# Tuning a helical minibinder against an ssDNA binding protein

The starting design is a four-helix minibinder modelled against an ssDNA binding protein.

Target: MSNPFANLSNDGLEEQKDTLGGFASLDSDVYPGIIKIAFAGKSAKGAHNVTFHFDLDGREHRETIYVTNRDGQNWYPNKKDASKKMPLPGFTTANNIALLATGFALADLAVEERVIKLWDKDAGAEVNTKVNAFVDMAGKPIKLGILKQIVDKNVDDGTGNYVPSGETREENVIDQVFHGETGRTVNEVKGGQVQTGEFIEKWLAKNKGETRDRSTKDAGKTGRPGAGAAGAPKSMFG

Starting binder: MSDEELDALEALLAAMSDFEENPNSPEAYEALMDELEANPGITKDLVARGLGYDPGSEEDRAIFLQILRQLDNNIDEYEERR

Structure prediction before any mutation:
Amino acid sequence: MSNPFANLSNDGLEEQKDTLGGFASLDSDVYPGIIKIAFAGKSAKGAHNVTFHFDLDGREHRETIYVTNRDGQNWYPNKKDASKKMPLPGFTTANNIALLATGFALADLAVEERVIKLWDKDAGAEVNTKVNAFVDMAGKPIKLGILKQIVDKNVDDGTGNYVPSGETREENVIDQVFHGETGRTVNEVKGGQVQTGEFIEKWLAKNKGETRDRSTKDAGKTGRPGAGAAGAPKSMFG
Amino acid sequence: MSDEELDALEALLAAMSDFEENPNSPEAYEALMDELEANPGITKDLVARGLGYDPGSEEDRAIFLQILRQLDNNIDEYEERR
Repeated sequence: MSNPFANLSNDGLEEQKDTLGGFASLDSDVYPGIIKIAFAGKSAKGAHNVTFHFDLDGREHRETIYVTNRDGQNWYPNKKDASKKMPLPGFTTANNIALLATGFALADLAVEERVIKLWDKDAGAEVNTKVNAFVDMAGKPIKLGILKQIVDKNVDDGTGNYVPSGETREENVIDQVFHGETGRTVNEVKGGQVQTGEFIEKWLAKNKGETRDRSTKDAGKTGRPGAGAAGAPKSMFG
Repeated sequence: MSDEELDALEALLAAMSDFEENPNSPEAYEALMDELEANPGITKDLVARGLGYDPGSEEDRAIFLQILRQLDNNIDEYEERR
């Protein structure tokens, strides 16, 4: 039996970039890193976002974080008391990165055009793309509490509507943000009572090495989260 | 959706908001746990619609799943401290 691949070689092929899409998610942990770039964007439906590219000790992590809803609000209404506004968690995350990396709130940062290479689906290649970058975040150290999660894999149903496919995938998300040198949260910095992070150790004890399953399950495993004695966190829906 | 099902959804949403605002409150925690136990048929998609999000929209889905993750984290934090 001859090797069916014996005539293949890398000679003359274009270099392939490393991506997260095929092989390795990060294990849940705290990763020291550098913000390579952060830039503002707006989705097709009008929600504002920030896209971050991080260098996590030689490994790139990219994440787009929605900071407003489609009405430009960084909050959602409290369903018990409509006079109260609950902050969108994505706004809190992006604002905490800005505060810990630069000392300034996201809203106070200067924005300048930069040209970077981004994948363009229509071109089938990376193209030079103008982005509105938060330039004072570039090069700044940060520490990220990254979770490995299992989530539903969504597909276009043929009308532009995305629905669960019945399959799952792994993904990495930023769950918590810490100061790059001290490991403090924004709250610990504001409180002024500690000079090195304490919450980071609680976060690590809970999350390091764990995989959080957030997929929709058909088994009917609804009920009170945290009822188990194992200590692993559980989703409210599964 | 029946009036009973809608009332149950609104009660769950109110309990979620109350605990998110008061994550150290034993009363808010227990009320939320009680609603979750009482309403095993309420799905993520129903919660998303109750919060004003379209679960078929990738953007809206990203936003409301972040809200749910934050709430799960607050539940875990409460349970570690009690």

Helix 4 runs across the target's Y66, Y76 and P89 toward R214 and M236. Helix 1 lies against the target's K79–K84 loop, while helices 2 and 3 meet its tail around R224 and F237.

All structures and outcomes here are a model's predictions, plausible but never checked by measurement. Each round mutates the current lead, initially the starting design. Mutated residues belong to the binder, and the partners they touch belong to the target.

## Helix 1 and the lysine loop

S17 hydrogen-bonds to the target's K79 backbone, I67 rests on Y76 and P89, and E80 grazes K206. Would S17→R, I67→V and E80→K hurt the binder's grip? Yes, predicted binding weakens sharply. No reliable pose emerges, though adding positive charge near lysines is a plausible cause.

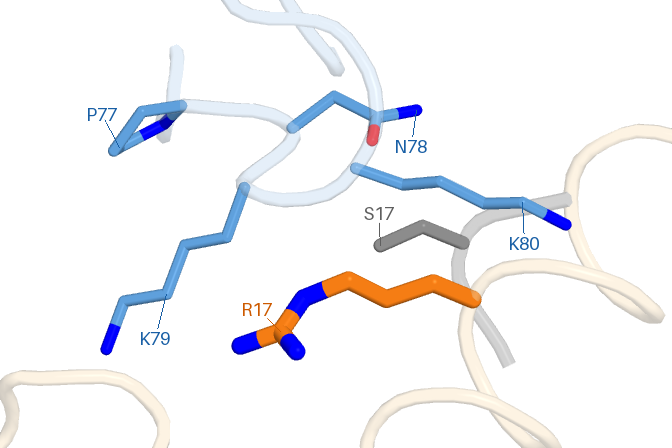
S17→R beside the target's N78, K79 and K80, with the old side chain gray, the new one orange and target residues blue. These views use one predicted model apiece and draw its polar contacts as dashes; the text goes by what most predictions agree on, which may be fewer bonds.

Next come S17→A, E21→L and K44→S. E21 pairs with the target's K84, and K44 touches R214 and F237. Would this variant beat the lead? Probably not; they come out even. A17 and L21 stay against the loop while S44 lets go, suggesting the original polar contacts are dispensable.

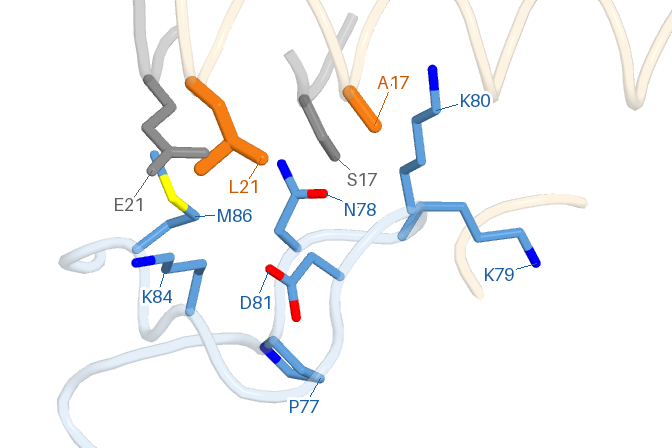
S17→A and E21→L near the target's N78, K79 and K84.

## Charges around the rim

L13 touches the target's K79, D54 pairs with K45, D76 pairs with K206, and E79 brushes P225. Are L13→I, D54→E, D76→E and E79→K an improvement? No, a predicted regression. I13 keeps its contact, but both salt bridges vanish, perhaps because the longer acids sit differently.

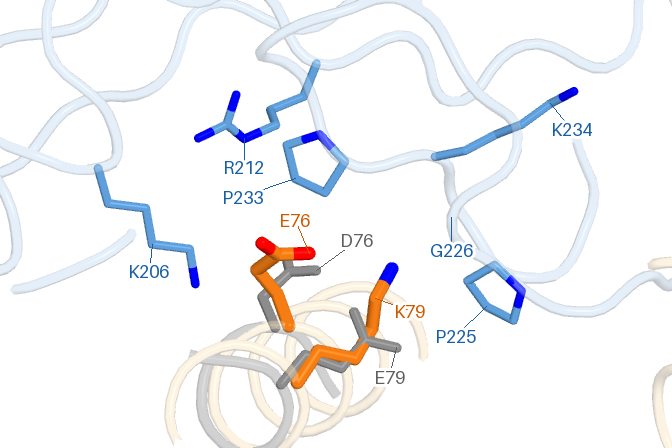
D76→E and E79→K near the target's K206 and P225.

S17 lies by the target's N78, E58 against Y162 and Q66 against P89. Do S17→D, E58→S and Q66→R favor binding? The model says they disfavor it. D17 keeps its loop contacts and R66 pairs with the target's E63, but S58 disengages and the binder shifts. New contacts may not repay a disturbed fit.

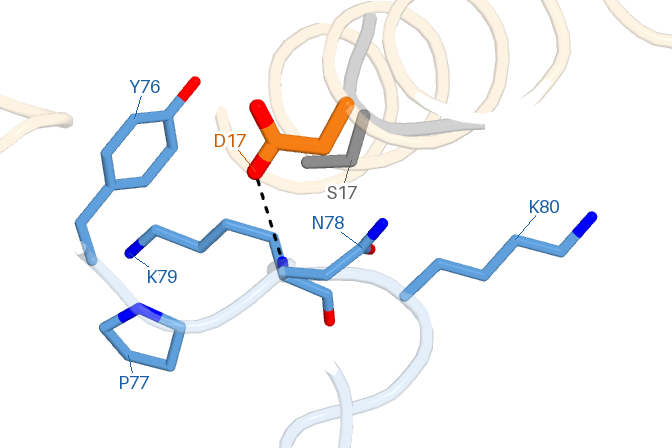
S17→D beside the target's N78 and K79.

E30 and M33 both meet the target's R224. Does combining E30→Q and M33→Q with I67→V and E79→L strengthen the hold? No, it is expected to weaken. Q33 moves to the target's K234, V67 loses Y76, and helix 2 gives up salt bridges to R224, any of which could contribute.

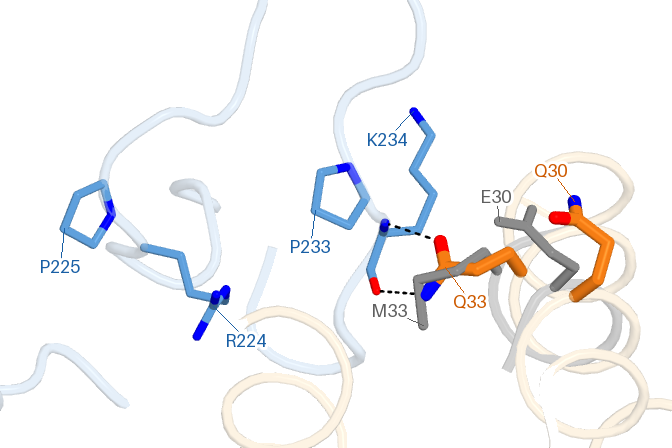
M33→Q and E30→Q near the target's R224 and K234.

## Helix 4 and its neighbors

L13 touches the target's K79, E59 touches S43, K45 and Y66, and D72 links R214 with the M236 backbone. Are L13→Y, E59→D and D72→Y harmful or helpful? Harmful, the model suggests. The pose shifts, and Y72 keeps neither polar link, a likely cost of replacing that acid with a ring.

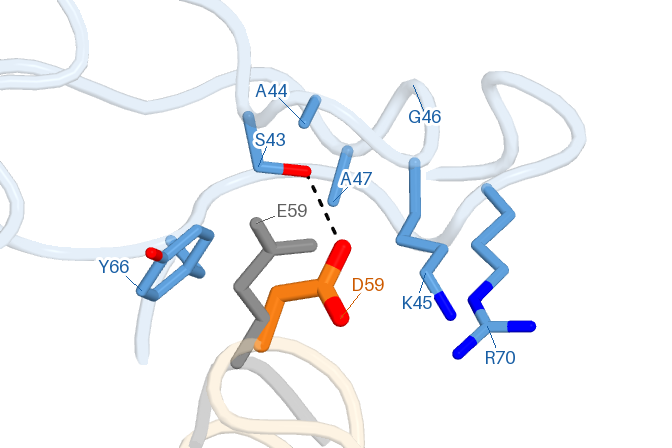
E59→D near the target's S43, K45 and Y66.

N73 hydrogen-bonds to the target's D175, while Q66 and I67 flank P89. Would E59→H, Q66→V, I67→M and N73→Y loosen the grip? Yes, severely, by prediction. The model cannot place this binder with confidence, so contacts offer no explanation.

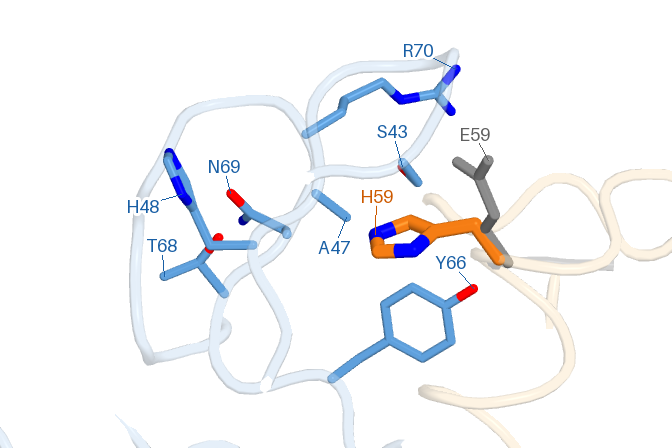
E59→H near the target's S43 and Y66, with the variant laid onto the earlier design's pose.

V47 and L71 cover the target's F237 and M236. Would V47→D, E59→V and L71→H outdo the lead? Probably not; they fall far short. D47 loses F237, H71 stays by M236, and V59 retains only Y66. Polar groups likely suit this greasy patch poorly.

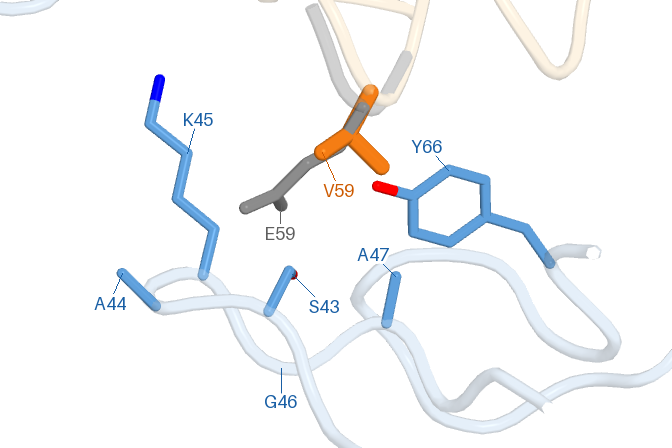
E59→V beside the target's Y66.

L51 leans on the target's K79, G56 bonds to the Y162 backbone, and I67 covers Y76 and P89. Do L51→M, G56→S and I67→L improve matters? No, predicted binding is neither better nor worse. M51 moves to Y76 and the other two keep their partners, as one might expect of mild swaps.

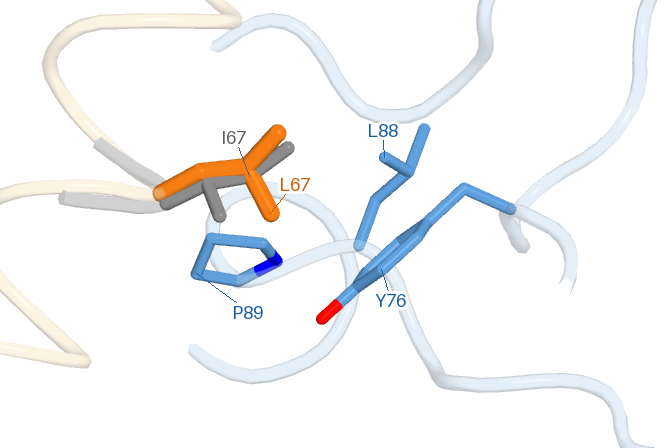
I67→L against the target's Y76 and P89.

## The tail and its surroundings

A14 touches the target's K80, L36 touches P225 and M236, and E80 skims K206. Do A14→S, L36→I and E80→Q favor or disfavor binding? Neither, in the model. I36 trades P225 for F237, apparently one nonpolar contact for another.

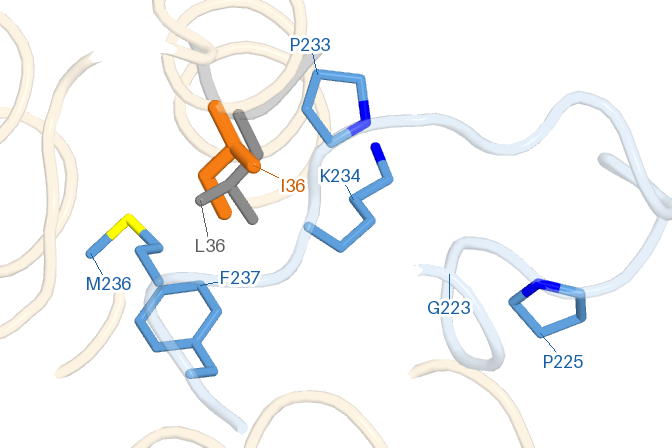
L36→I near the target's P225, M236 and F237.

P40 and R61 only graze the target, whereas L51 meets its K79 and D76 its K206. Do P40→E, L51→E, R61→N and D76→R tighten the hold? No, computed binding gets much weaker. E51 disengages, R76 lands beside the target's R212, and the pose moves. Charge repulsion and a lost hydrophobic contact are both suspects.

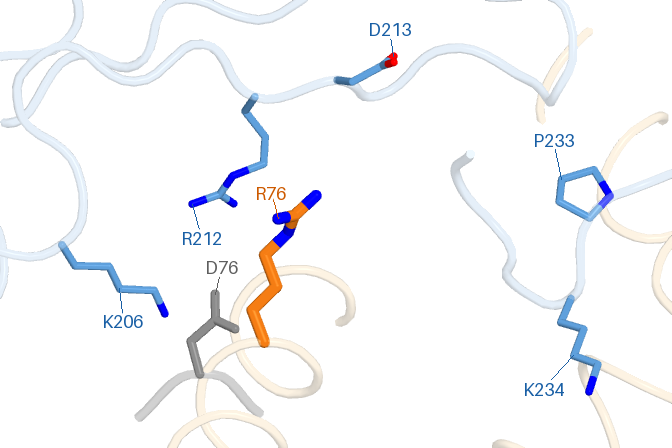
D76→R near the target's K206 and R212.

A14 sits by the target's K80, K44 by R214 and F237, and I67 by Y76. Are A14→V, K44→L and I67→M harmful or helpful? Neither, the model suggests. M67 keeps both partners, and L44 finds G220 and T222, perhaps offsetting salt bridges lost at R224.

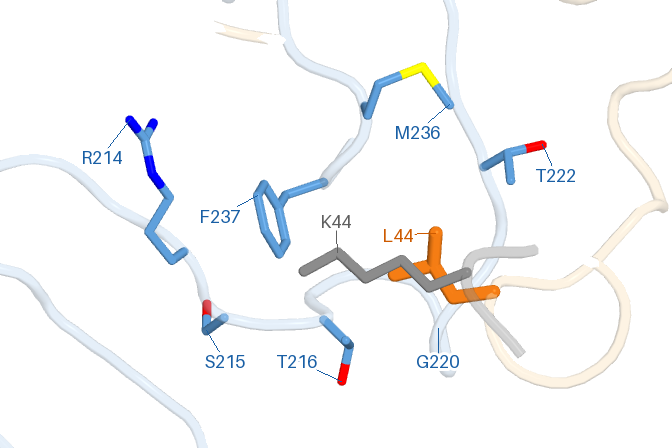
K44→L near the target's R214, G220 and T222.

E21 pairs with the target's K84, M33 and E79 border P225, and L68 touches F237. Would E21→Y, M33→Q, L68→W and E79→L hurt? No, predicted binding holds steady. The pose shifts, with Y21 on K84 and M86 and W68 on R224 and P225. The tail seems to allow several arrangements.

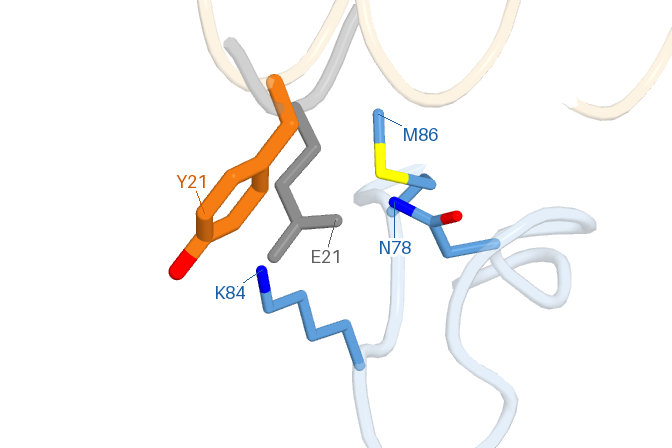
E21→Y beside the target's K84 and M86.

## Both ends of helix 4

D60 pairs with the target's R70, S57 brushes K45, A14 touches K80, and K44 reaches R214. Would A14→D, K44→S, S57→Q and D60→W beat the lead? Probably not; they trail it badly. Q57 reaches K45, but W60 holds nothing steadily and the binder moves. Since K44→S was tolerated earlier, the lost R70 bridge is a likelier cause.

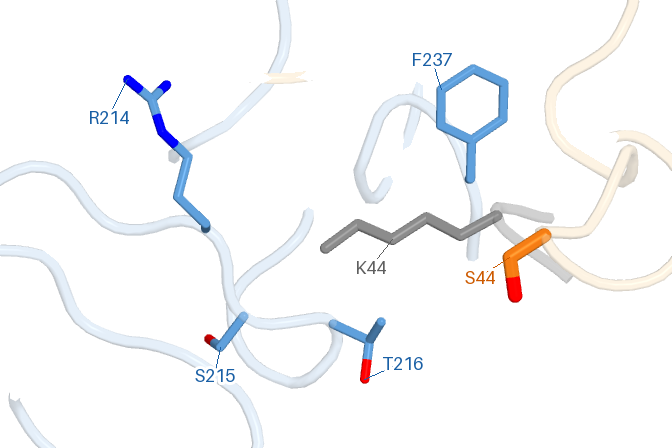
K44→S near the target's R214 and F237.

E21 meets the target's K84, E58 meets Y162, and I63 spans Y66 and L88. Are E21→N, E58→F and I63→V a step up? No, the prediction is level. N21 moves to M86, while F58 and V63 keep their partners, suggesting some latitude in side-chain size.

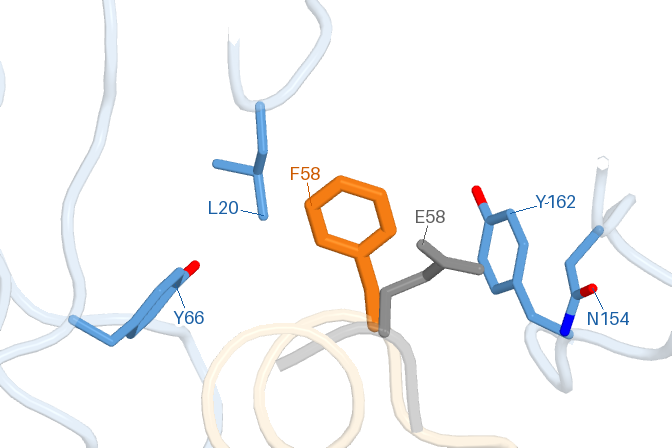
E58→F against the target's Y162.

E59 touches the target's S43, K45 and Y66, L68 touches F237, and L65 has no regular partner. Do E59→A, L65→E and L68→E favor binding? They do in the model, and this variant becomes the current lead. A59 keeps Y66, E68 keeps F237, and the binder's F64 joins it there. Extra negative charge near the basic tail may help, though no mutation can be credited alone.

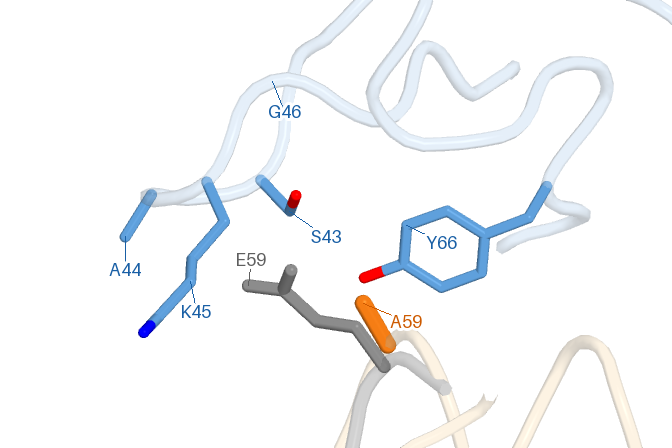
E59→A beside the target's Y66.

L13 and L51 both touch the target's K79, and D60 pairs with R70. Do L13→E, L51→Q and D60→Y strengthen the new lead? No, predicted binding drops steeply. E13 and Q51 still reach K79, and Y60 hydrogen-bonds to R70 without the charge pairing. This echoes earlier losses involving an aromatic at 60 or a polar residue at 51.

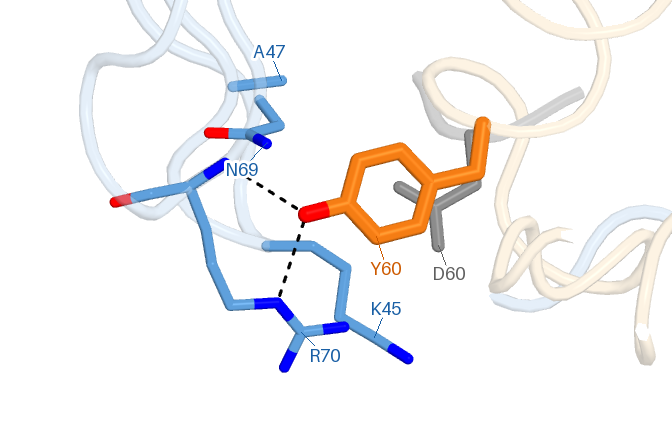
D60→Y near the target's N69 and R70.

K44 now meets the target's G220 and F237, S57 is free, D76 pairs with K206, and E77 skims F199. Are K44→R, S57→D, D76→S and E77→D harmful or helpful? Helpful, by prediction, and they carry forward. R44 bonds to the R214 backbone, D57 pairs with K45, and D77 takes over the K206 bridge while S76 hydrogen-bonds there. The binder's E68 also pairs with R214, so better charge matching is a plausible reason.

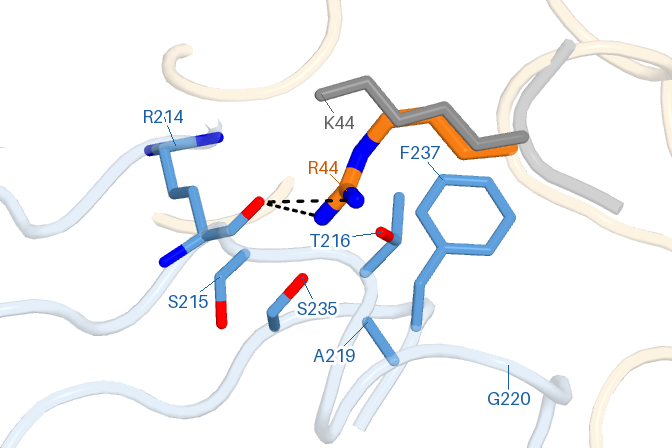
K44→R near the target's R214 and F237.

## The whole interface

The best design by prediction carries E59→A, L65→E and L68→E together with K44→R, S57→D, D76→S and E77→D.

Its sequence: MSDEELDALEALLAAMSDFEENPNSPEAYEALMDELEANPGITRDLVARGLGYDPGDEADRAIFEQIERQLDNNISDYEERR

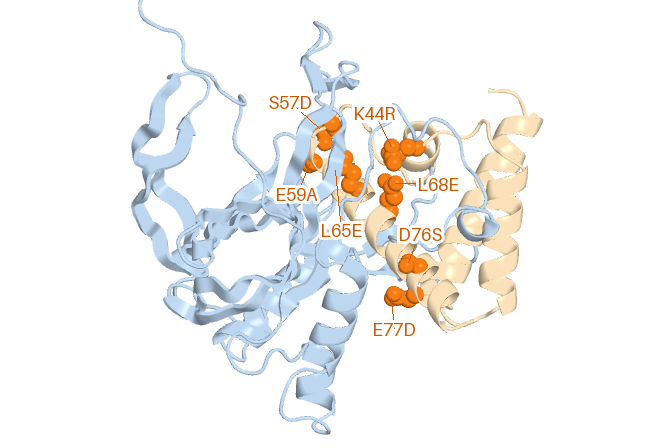
The final complex, with the target pale blue, the binder pale orange and side chains changed from the start shown as orange spheres.

The predictions favor a nonpolar center ringed by acids. Binder positions 63 and 67 want hydrophobic side chains for the target's Y66, Y76, L88 and P89, as do 36, 47 and 71 for M236 and F237. Leucine or methionine suits 51, and alanine fits at 59.

Around that center, the model favors binder acids at 57, 60, 68, 72 and 77, facing the target's K45, R70, R214 and K206. The binder's R69 and N73 supply polar links to the target's D175, while positions 21 and 44 accept varied side chains.

The predictions argue against aromatics at binder positions 60 and 72, polar residues at 47, 51 and 71, and arginine at 17 or 76, where the target is already positive. Each appeared alongside other mutations, so these warnings remain inferences.